# Mutating an antibody Fv against YukD

The target is the ESX secretion system protein YukD, from Bacillales.

Target sequence: MYIDITIDLKHYNGSVFDLRLSDYHPVKKVIDIAWQAQSVSMPPREGHWIRVVNKDKVFSGECKLSDCGITNGDRLEIL

Starting Fv, with heavy (HC) and light (LC) chains each numbered sequentially: VH: QVQLVQSGAEVKKPGASVKVSCKASGYTFTDAHMHWVRQAPGQGLEWMGYILIEVSYTKYNEKFKGKATMTSDTSASTAYMELSSLRSDDTAVYYCARQPVDFRAMDYWGQGTTVTVSS VL: DIVMTQSPSTLSASVGDRVTITCKASQSVINFLAWYQQKPGKAPKLLISDASSLQSGVPSRFSGSGSGTEFTLTISSLQPDDFATYFCQQHLVPPLTFGQGTKLEIK

Modelled complex:
């Protein structure tokens, strides 16, 4: 299922933007897409952790968005 | 066969509002999102926003926040877009277009609704 | 907002010609790009999704290619039914944005 989520890169280049993508993707793939879309020059930190800000939960890069319960309108802080 | 049938052409005065309907058939209404796209006379296409019907989530192009309101009625398989405080530069053709939840583009479009705003 | 720029804006060609329309994005859209065909007084019709995936029922003379910031739509042998305006559109990042269009006219 395609979802619209907000990506927050405040720990990197400071950008905040939305992505539309399949919720079948693992977190690490979401990070790869975000880096490509925003041309981020710094590498992401090891482990590919995210915080779902509006749900106050943390997930690893191996977790699929659907399995993490990530849905439309969620805000993901890349750690 | 998928079909989106929009309401008929409207002629409005400045300051009025209009509500355009888009009736869907040939698929499960909640299995797709509904987009709205504007085309001013002689101009290109402009994305206005979408409604994710299953969860009643809306995302607007910032340009149309406060101007457009997108809703749906699942029991009638119908999406709506209301334009408020109409001005002459709101004159355009307005399209609804579906995006299946498992697809990446707008695969079926309504026939368009012409809204003309004149004094 | 990601700006989509098409070239050329107008293209004159004859039946049987091979034509190419280019779409450039102001930043990477990866492969999240669609092509639409629009005839006067009609709604747009989806031709291609994900840069290169041909929609069911679209003639095989249409093809798409590209990734990142540069994309092309190619018609290998132009037919009378192909004279229309063509739009590219990115579907990666809201607001979703269209190119300004390419009008394909008979020479």
């Amino acid at each position: 299922m395609y979802i619209d989520i907000t990506i927050d890169l405040k720990h990197y280049n400071g950008s905040v933007f939305d992505l539309r993508l399949s919720d079948y993707h693992p977190v690490k793939k979401v990070i790869d897409i975000a880096w490509q879309a925003q041309s981020v020059s710094m590498p992401p930190r090891e482990g590919h952790w995210i915080r779902v800000v509006n749900k106050d939960k943390v997930f690893s890069g191996e977790c699929k968005l659907s399995d993490c319960g990530i849905t439309n309108g969620d805000r993901l802080e890349i750690l | 066969q998928v079909q989106l049938v929009q309401s008929g052409a409207e002629v409005k005065k400045p300051g009025a509002s209009v509500k355009v309907s888009c009736k869907a058939s040939g698929y499960t209404f909640t299995d797709a999102h509904m987009h709205w796209v504007r085309q001013a006379p002689g101009q290109g296409l402009e994305w206005m926003g979408y409604i994710l019907i299953e969860v009643s989530y809306t995302k607007y192009n910032e340009k149309f926040k406060g101007k457009a309101t997108m809703t749906s009625d699942t029991s009638a398989s119908t999406a709506y877009m209301e334009l408020s405080s109409l001005r002459s530069d709101d004159t355009a053709v307005y399209y609804c277009a579906r995006q299946p939840v498992d697809f990446r583009a707008m695969d079926y479009w309504g026939q368009g609704t012409t809204v003309t705003v004149s004094s | 907002d990601i700006v989509m720029t098409q070239s050329p804006s107008t293209l004159s060609a004859s039946v049987g010609d091979r034509v190419t329309i280019t779409c450039k994005a102001s930043q990477s859209v990866i492969n999240f790009l669609a092509w639409y065909q629009q005839k006067p007084g009609k709604a747009p019709k989806l031709l291609i999704s994900d840069a290169s995936s041909l929609q069911s029922g679209v003639p095989s003379r249409f093809s798409g290619s590209g990734s990142g910031t540069e994309f092309t739509l190619t018609i290998s042998s132009l037919q009378p039914d192909d004279f229309a305006t063509y739009f590219c559109q990115q579907h990666l990042v809201p607001p979703l944005t269209f190119g300004q269009g390419t009008k394909l006219e008979i020479k």

None of these binders has been made or tested; all structures and binding effects are predictions.

## Round 1: HC Y50A

HC Tyr50, in CDR-H2, grazes target Asp4 and Arg20. Does alanine improve binding?

Result: No, a predicted regression. No reliable binding pose emerges, suggesting that the ring fills useful space despite its light contact.

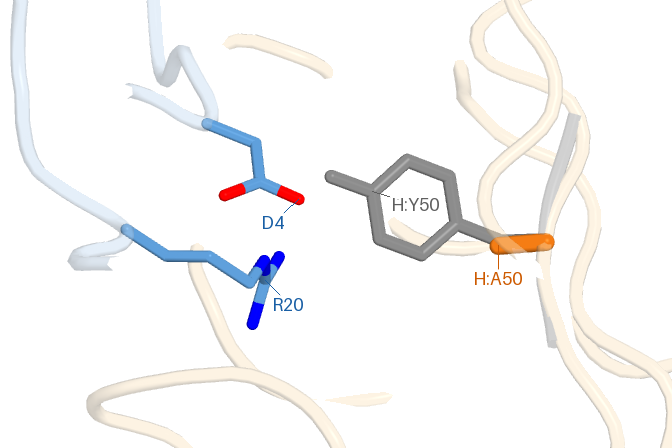
HC Y50A overlaid on the baseline pose, with the old side chain gray, the new one orange, and target Asp4 and Arg20 blue. Only one of the repeated predictions is pictured each time, with dashes for its possible hydrogen bonds; the discussion ignores those that don't recur across predictions.

## Round 2: LC I30F

LC Ile30, in CDR-L1, rests against Ile33 and Gln36 on a target helix. Does phenylalanine gain or lose affinity?

Result: It loses predicted affinity. The complex becomes uncertain, perhaps because the ring crowds the helix.

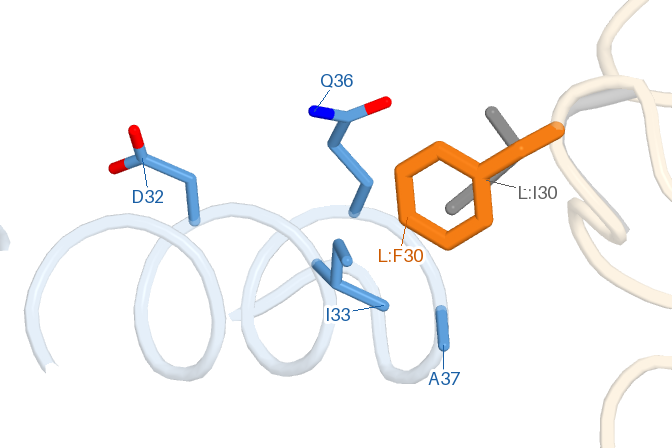
LC I30F overlaid on the baseline pose near target Ile33 and Gln36.

## Round 3: LC I30M

What's the verdict on methionine replacing LC Ile30 against target Ile33 and Gln36?

Result: Unfavorable, with weaker predicted binding. Again there is no convincing pose. Methionine is hydrophobic but longer and unbranched, so shape probably matters here.

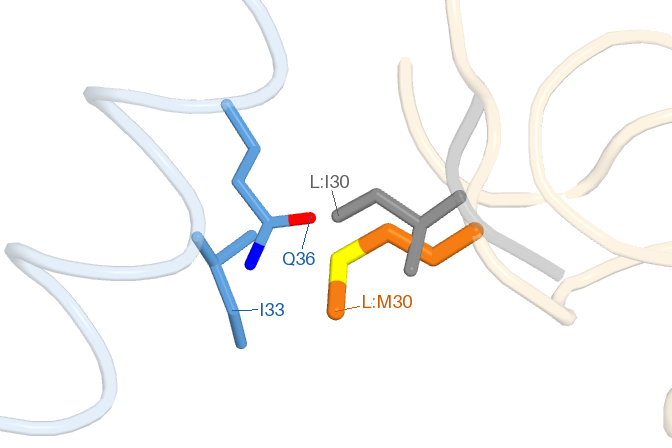
LC I30M beside target Ile33 and Gln36.

## Round 4: HC H33Y

HC His33, in CDR-H1, only just reaches target Tyr2. Does tyrosine make the binder stickier?

Result: Yes, far stickier in the prediction, and this becomes the baseline. HC Tyr33 hydrogen-bonds to target Asn72 and the Tyr2 backbone, probably thanks to its longer reach. HC Leu52 also meets target Met1, while LC His91 and Leu96 lose interactions with target Arg20.

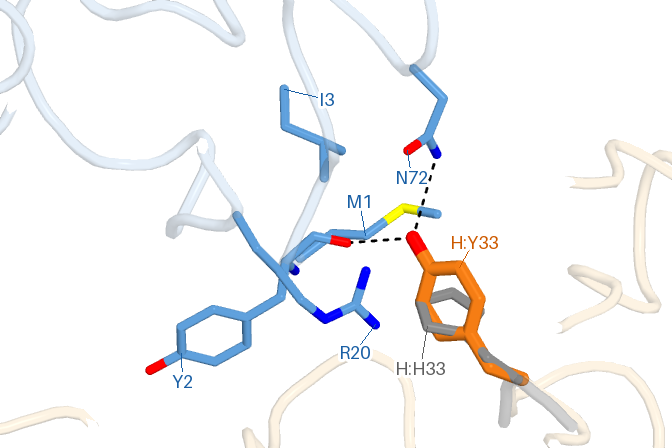
HC H33Y among target Tyr2, Arg20 and Asn72.

## Round 5: HC Y33L

HC Tyr33 now links target Tyr2 and Asn72. Is leucine an improvement?

Result: No, a large predicted regression. The variant cannot be placed reliably, plausibly because leucine's side chain offers no hydrogen bonds.

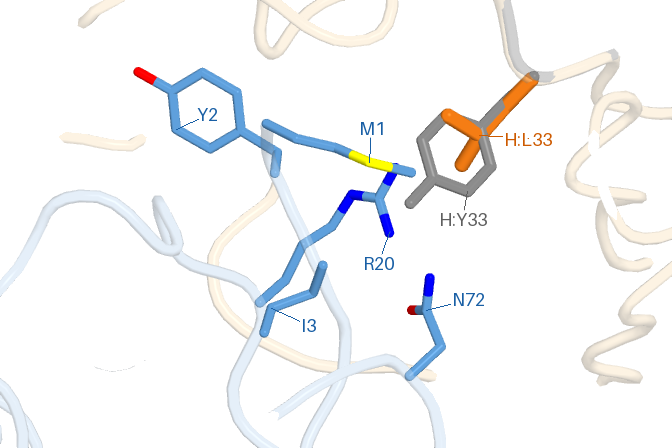
HC Y33L overlaid on the baseline pose near target Tyr2 and Asn72.

## Round 6: HC Y50E

In this baseline, HC Tyr50 leans on target Asp4 and hydrogen-bonds to it. Does glutamate raise or lower affinity?

Result: Neither, as modelled, so the baseline stays. HC Glu50 forms a salt bridge with target Arg20, but repulsion from nearby Asp4 may cancel the benefit. HC Tyr33 also settles against target Arg20, and HC Tyr57 hydrogen-bonds to target Asp4.

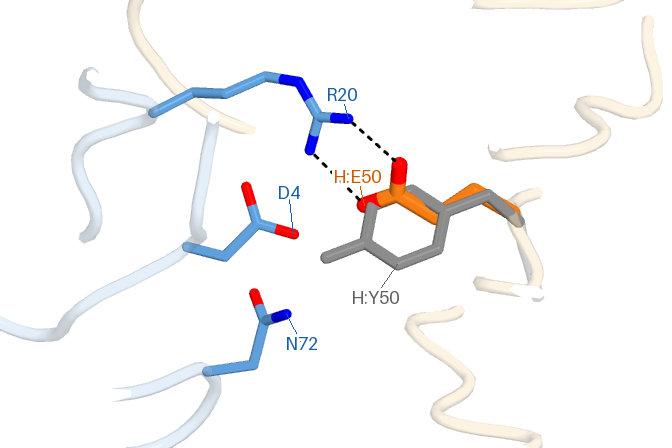
HC Y50E with target Asp4, Arg20 and Asn72.

## Round 7: HC V101I

HC Val101, in CDR-H3, touches target Met1 and pairs backbones with target Tyr2. What's the verdict on isoleucine?

Result: Unfavorable, with far weaker predicted binding. No trustworthy pose remains. The close backbone pairing may leave no room for an extra carbon.

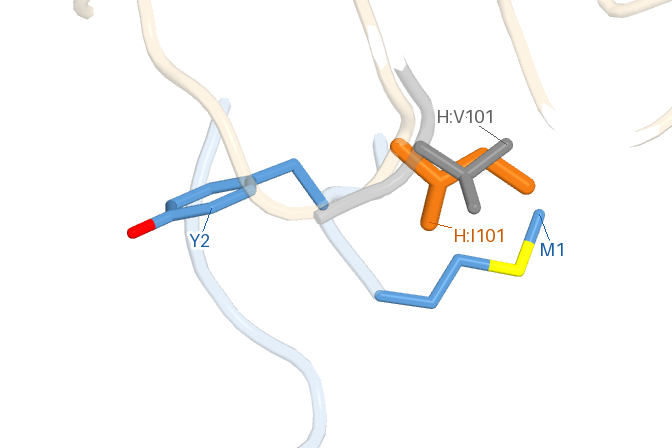
HC V101I overlaid on the baseline pose near target Met1 and Tyr2.

## Round 8: LC I30Y

LC Ile30 still lies against target Ile33 and Gln36. Is tyrosine stickier?

Result: No, it is predicted to be far less sticky. The binding geometry is unresolved, consistent with a spot too snug for a ring.

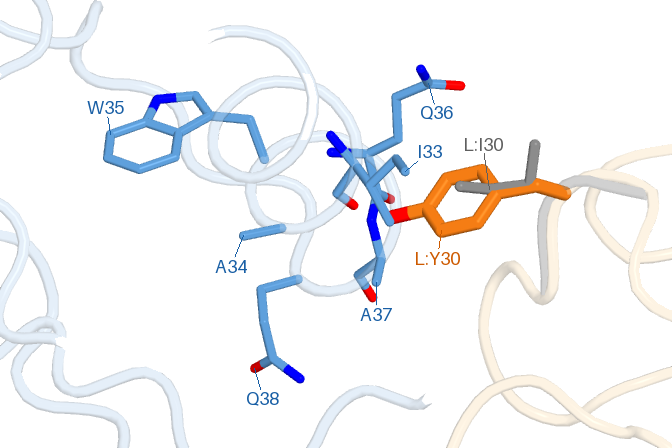
LC I30Y overlaid on the baseline pose along target Ile33 to Gln38.

## Round 9: LC I30F

With HC Tyr33 present, does phenylalanine improve on LC Ile30 against target Ile33 and Gln36?

Result: No, a large computed regression. The pose is again uncertain, so the heavy-chain gain apparently cannot rescue a poor fit here.

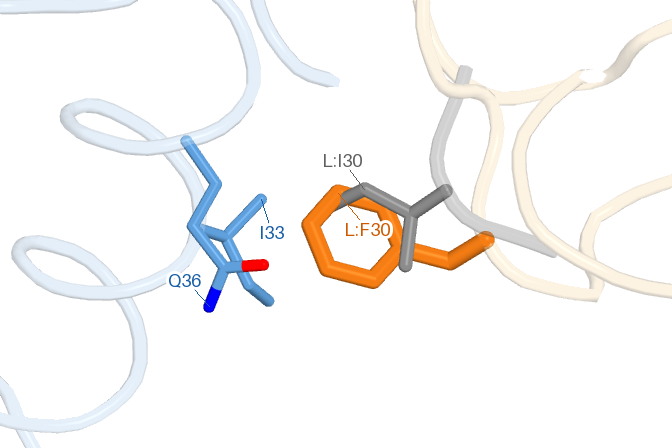
LC I30F beside target Ile33 and Gln36.

## Round 10: LC L92A

LC Leu92, in CDR-L3, nestles against target Leu19 and pairs backbones with target Arg20. Does alanine gain or lose affinity?

Result: Predicted affinity falls sharply. No dependable complex appears. Alanine could make the same backbone bond, so lost hydrophobic packing is the likely cause.

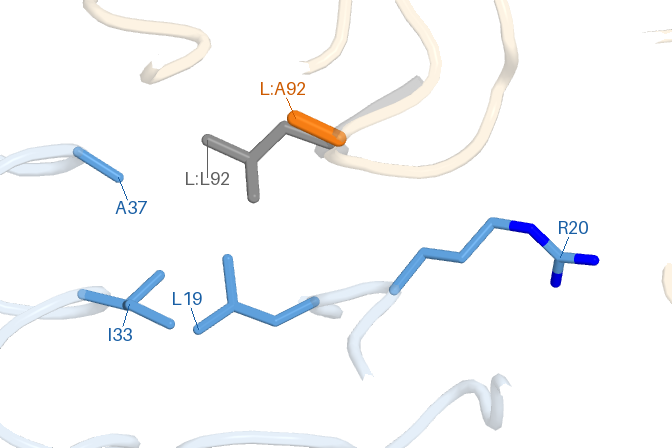
LC L92A overlaid on the baseline pose near target Leu19 and Arg20.

## Round 11: LC H91R

LC His91 now only brushes target Arg20. What's the verdict on arginine?

Result: Unfavorable, with much weaker binding expected. The binder has no clear placement, possibly because the long, positive side chain repels or crowds target Arg20.

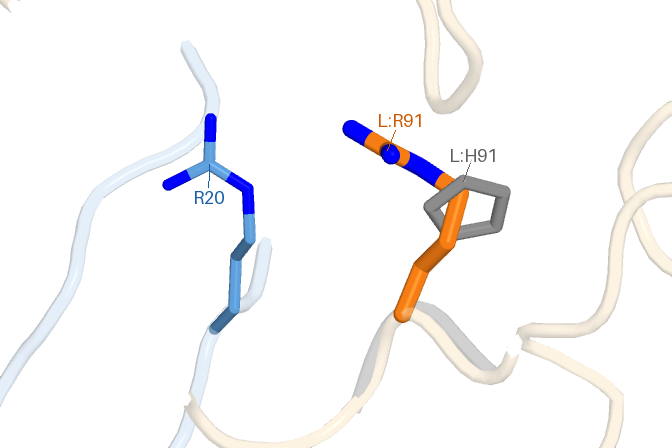
LC H91R overlaid on the baseline pose near target Arg20.

## Round 12: LC P94L

LC Pro94, in CDR-L3, sits against Asp18 on a target strand. Does leucine make the binder stickier?

Result: Yes, far stickier as modelled, making this the baseline. LC Leu94 contacts target Asp4, Asp18 and Arg20 and hydrogen-bonds backbone to backbone with Asp18. Proline lacks a backbone NH, so leucine probably adds both a donor and reach. Nearby, HC Tyr50 shifts its packing from target Asp4 to Arg20, HC Tyr57 hydrogen-bonds to target Asp4, and HC Tyr33 leans on target Tyr2.

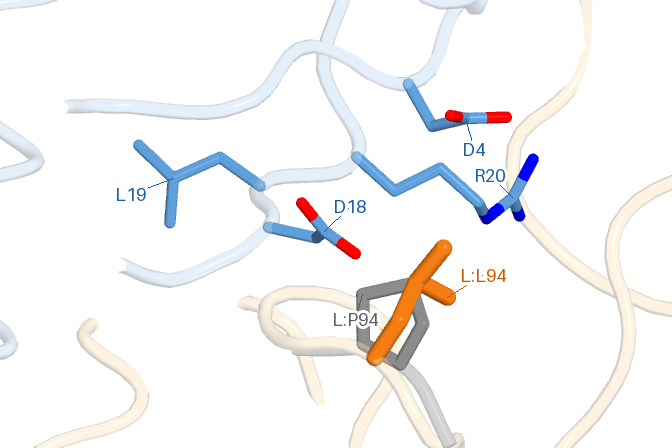
LC P94L with target Asp4, Asp18 and Arg20.

## Round 13: HC Y50R

HC Tyr50 hydrogen-bonds to target Asp4 and rests on target Arg20. Is arginine an improvement?

Result: No, a large predicted regression. HC Arg50 forms a salt bridge with target Asp4 and a hydrogen bond with Asn72, but HC Tyr57 loses hold of that aspartate. This loss, plus positive charge near target Arg20, may outweigh the new bonds.

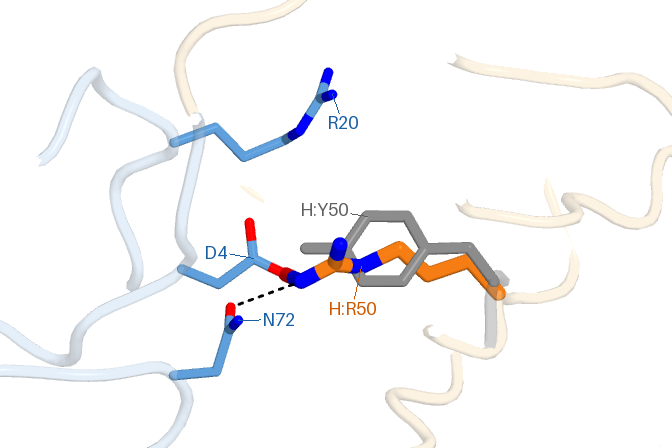
HC Y50R with target Asp4, Arg20 and Asn72.

## Round 14: HC R104P

HC Arg104, in CDR-H3, lies against target Tyr2 and hydrogen-bonds to it. Does proline gain or lose affinity?

Result: It gains predicted affinity and joins the baseline. HC Pro104 keeps the packing without the hydrogen bond, and HC Tyr33 now presses on target Arg20. Proline may stiffen the loop in a suitable shape.

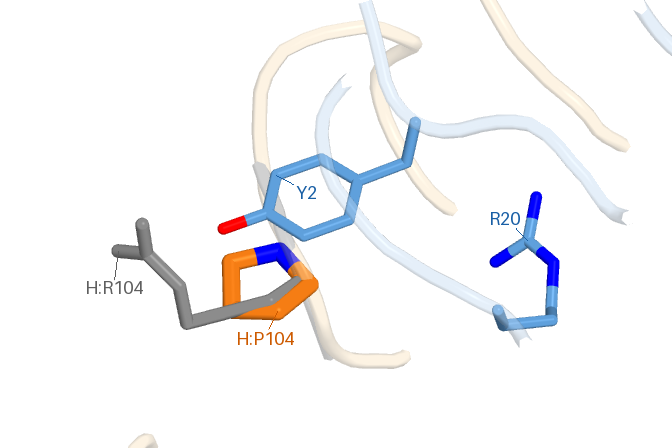
HC R104P beside target Tyr2 and Arg20.

## Round 15: HC Y33L

HC Tyr33 now hydrogen-bonds to target Arg20, Asn72 and the Tyr2 backbone. What's the verdict on leucine in this setting?

Result: Unfavorable, with weaker computed binding. HC Leu33 merely skims target Arg20, HC Tyr57 loses target Gly73, and HC Lys59 loses its salt bridge to target Asp4. Tyrosine seems to support its neighbors' contacts too.

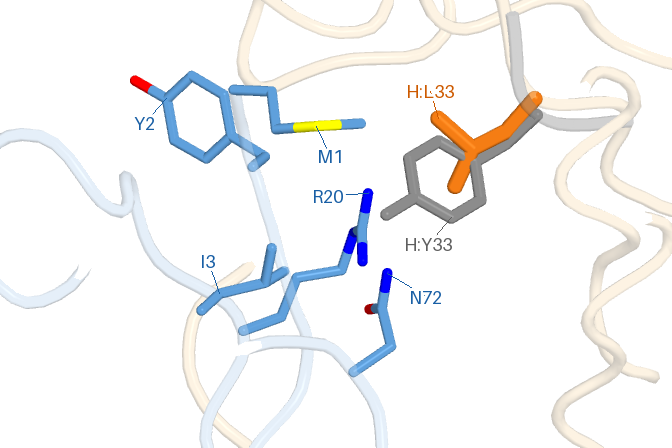
HC Y33L among target Tyr2, Arg20 and Asn72.

## Round 16: HC Y33P

Is proline stickier than HC Tyr33, which engages target Tyr2, Arg20 and Asn72?

Result: No, less sticky in the prediction. HC Pro33 makes no lasting contact, probably for lack of reach. HC Tyr50 gains a hydrogen bond to target Asn72, but CDR-H2 loses interactions with target Met1, Asp4 and Gly73.

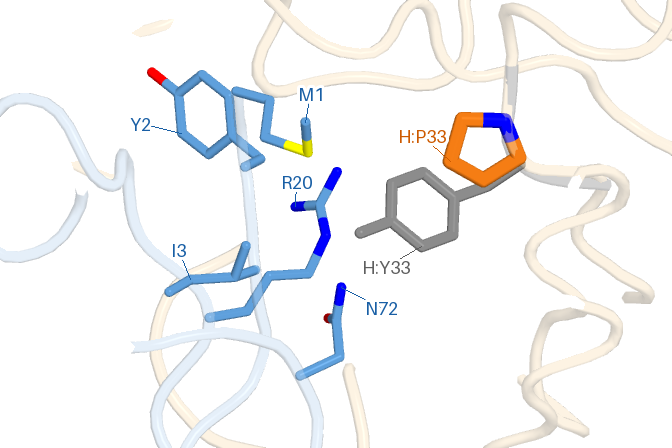
HC Y33P among target Tyr2, Arg20 and Asn72.

## Round 17: LC L92M

LC Leu92 touches target Leu19 and Ile33 while pairing backbones with target Arg20. Does methionine improve binding?

Result: No, a predicted regression. LC Met92 keeps the backbone bond and target Ile33 but trades Leu19 for Ala37, and HC Tyr33 stops packing against target Arg20. As with alanine, covering target Leu19 appears to matter.

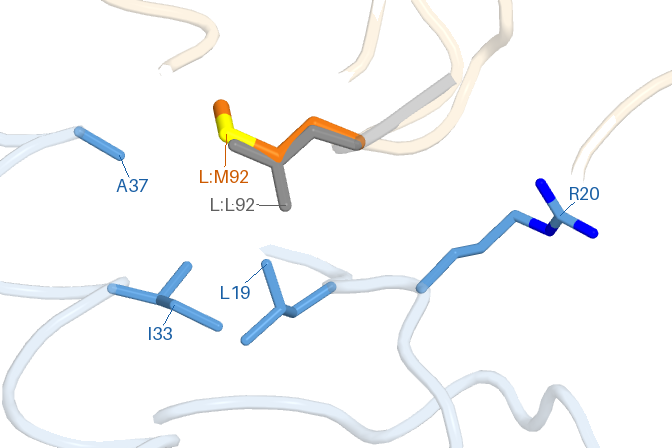
LC L92M with target Leu19, Arg20, Ile33 and Ala37.

## Round 18: LC V93Y

LC Val93 makes only glancing contact with target Asp18 and Leu19. Does tyrosine raise or lower affinity?

Result: Neither, as predicted, so the baseline stays. LC Tyr93 covers target Phe17, Leu19 and Ala37 and hydrogen-bonds to Gln38 and the Ala37 backbone. Losses may offset this: LC Gln27 gives up its bond to that backbone, HC Tyr57 its packing against target Gly73, and HC Lys59 its salt bridge with target Asp4.

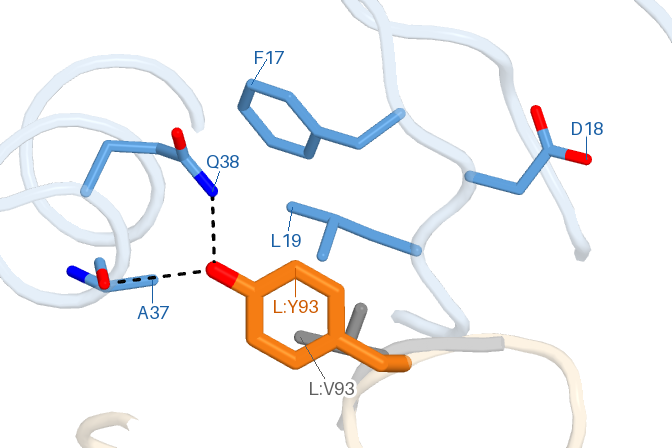
LC V93Y with target Phe17, Leu19, Ala37 and Gln38.

## What YukD wants from a binder

The best design carries HC H33Y/R104P and LC P94L. Its interface is confidently modelled, and its predicted binding is far better than the starting design's.

Final sequence: VH: QVQLVQSGAEVKKPGASVKVSCKASGYTFTDAYMHWVRQAPGQGLEWMGYILIEVSYTKYNEKFKGKATMTSDTSASTAYMELSSLRSDDTAVYYCARQPVDFPAMDYWGQGTTVTVSS VL: DIVMTQSPSTLSASVGDRVTITCKASQSVINFLAWYQQKPGKAPKLLISDASSLQSGVPSRFSGSGSGTEFTLTISSLQPDDFATYFCQQHLVLPLTFGQGTKLEIK

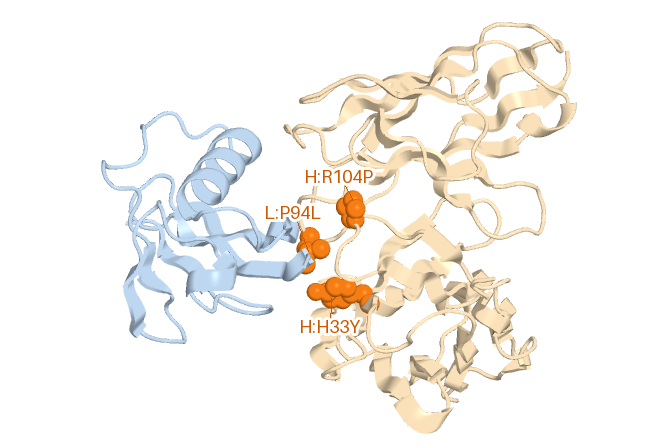
The final complex, with the target pale blue, the binder pale orange and side chains that differ from the start as orange spheres.

On the heavy chain, the predictions favor HC Tyr33, whose ring and hydroxyl engage target Tyr2, Arg20 and Asn72, with compact HC Val101 and Pro104 beside target Tyr2. HC Tyr50 suits the opposite charges of target Asp4 and Arg20, though glutamate is tolerated in an earlier baseline. HC Tyr57 and Lys59, never varied, add polar contacts around target Asp4.

On the light chain, they favor branched hydrophobic residues: LC Ile30 against the target helix, and LC Leu92 and Leu94 combining packing with backbone bonds along target Asp18 to Arg20.

They disfavor longer or aromatic side chains at LC 30, extra bulk at HC 101, leucine or proline at HC 33, alanine at HC 50, alanine or methionine at LC 92, and arginine at HC 50 or LC 91, both close to target Arg20.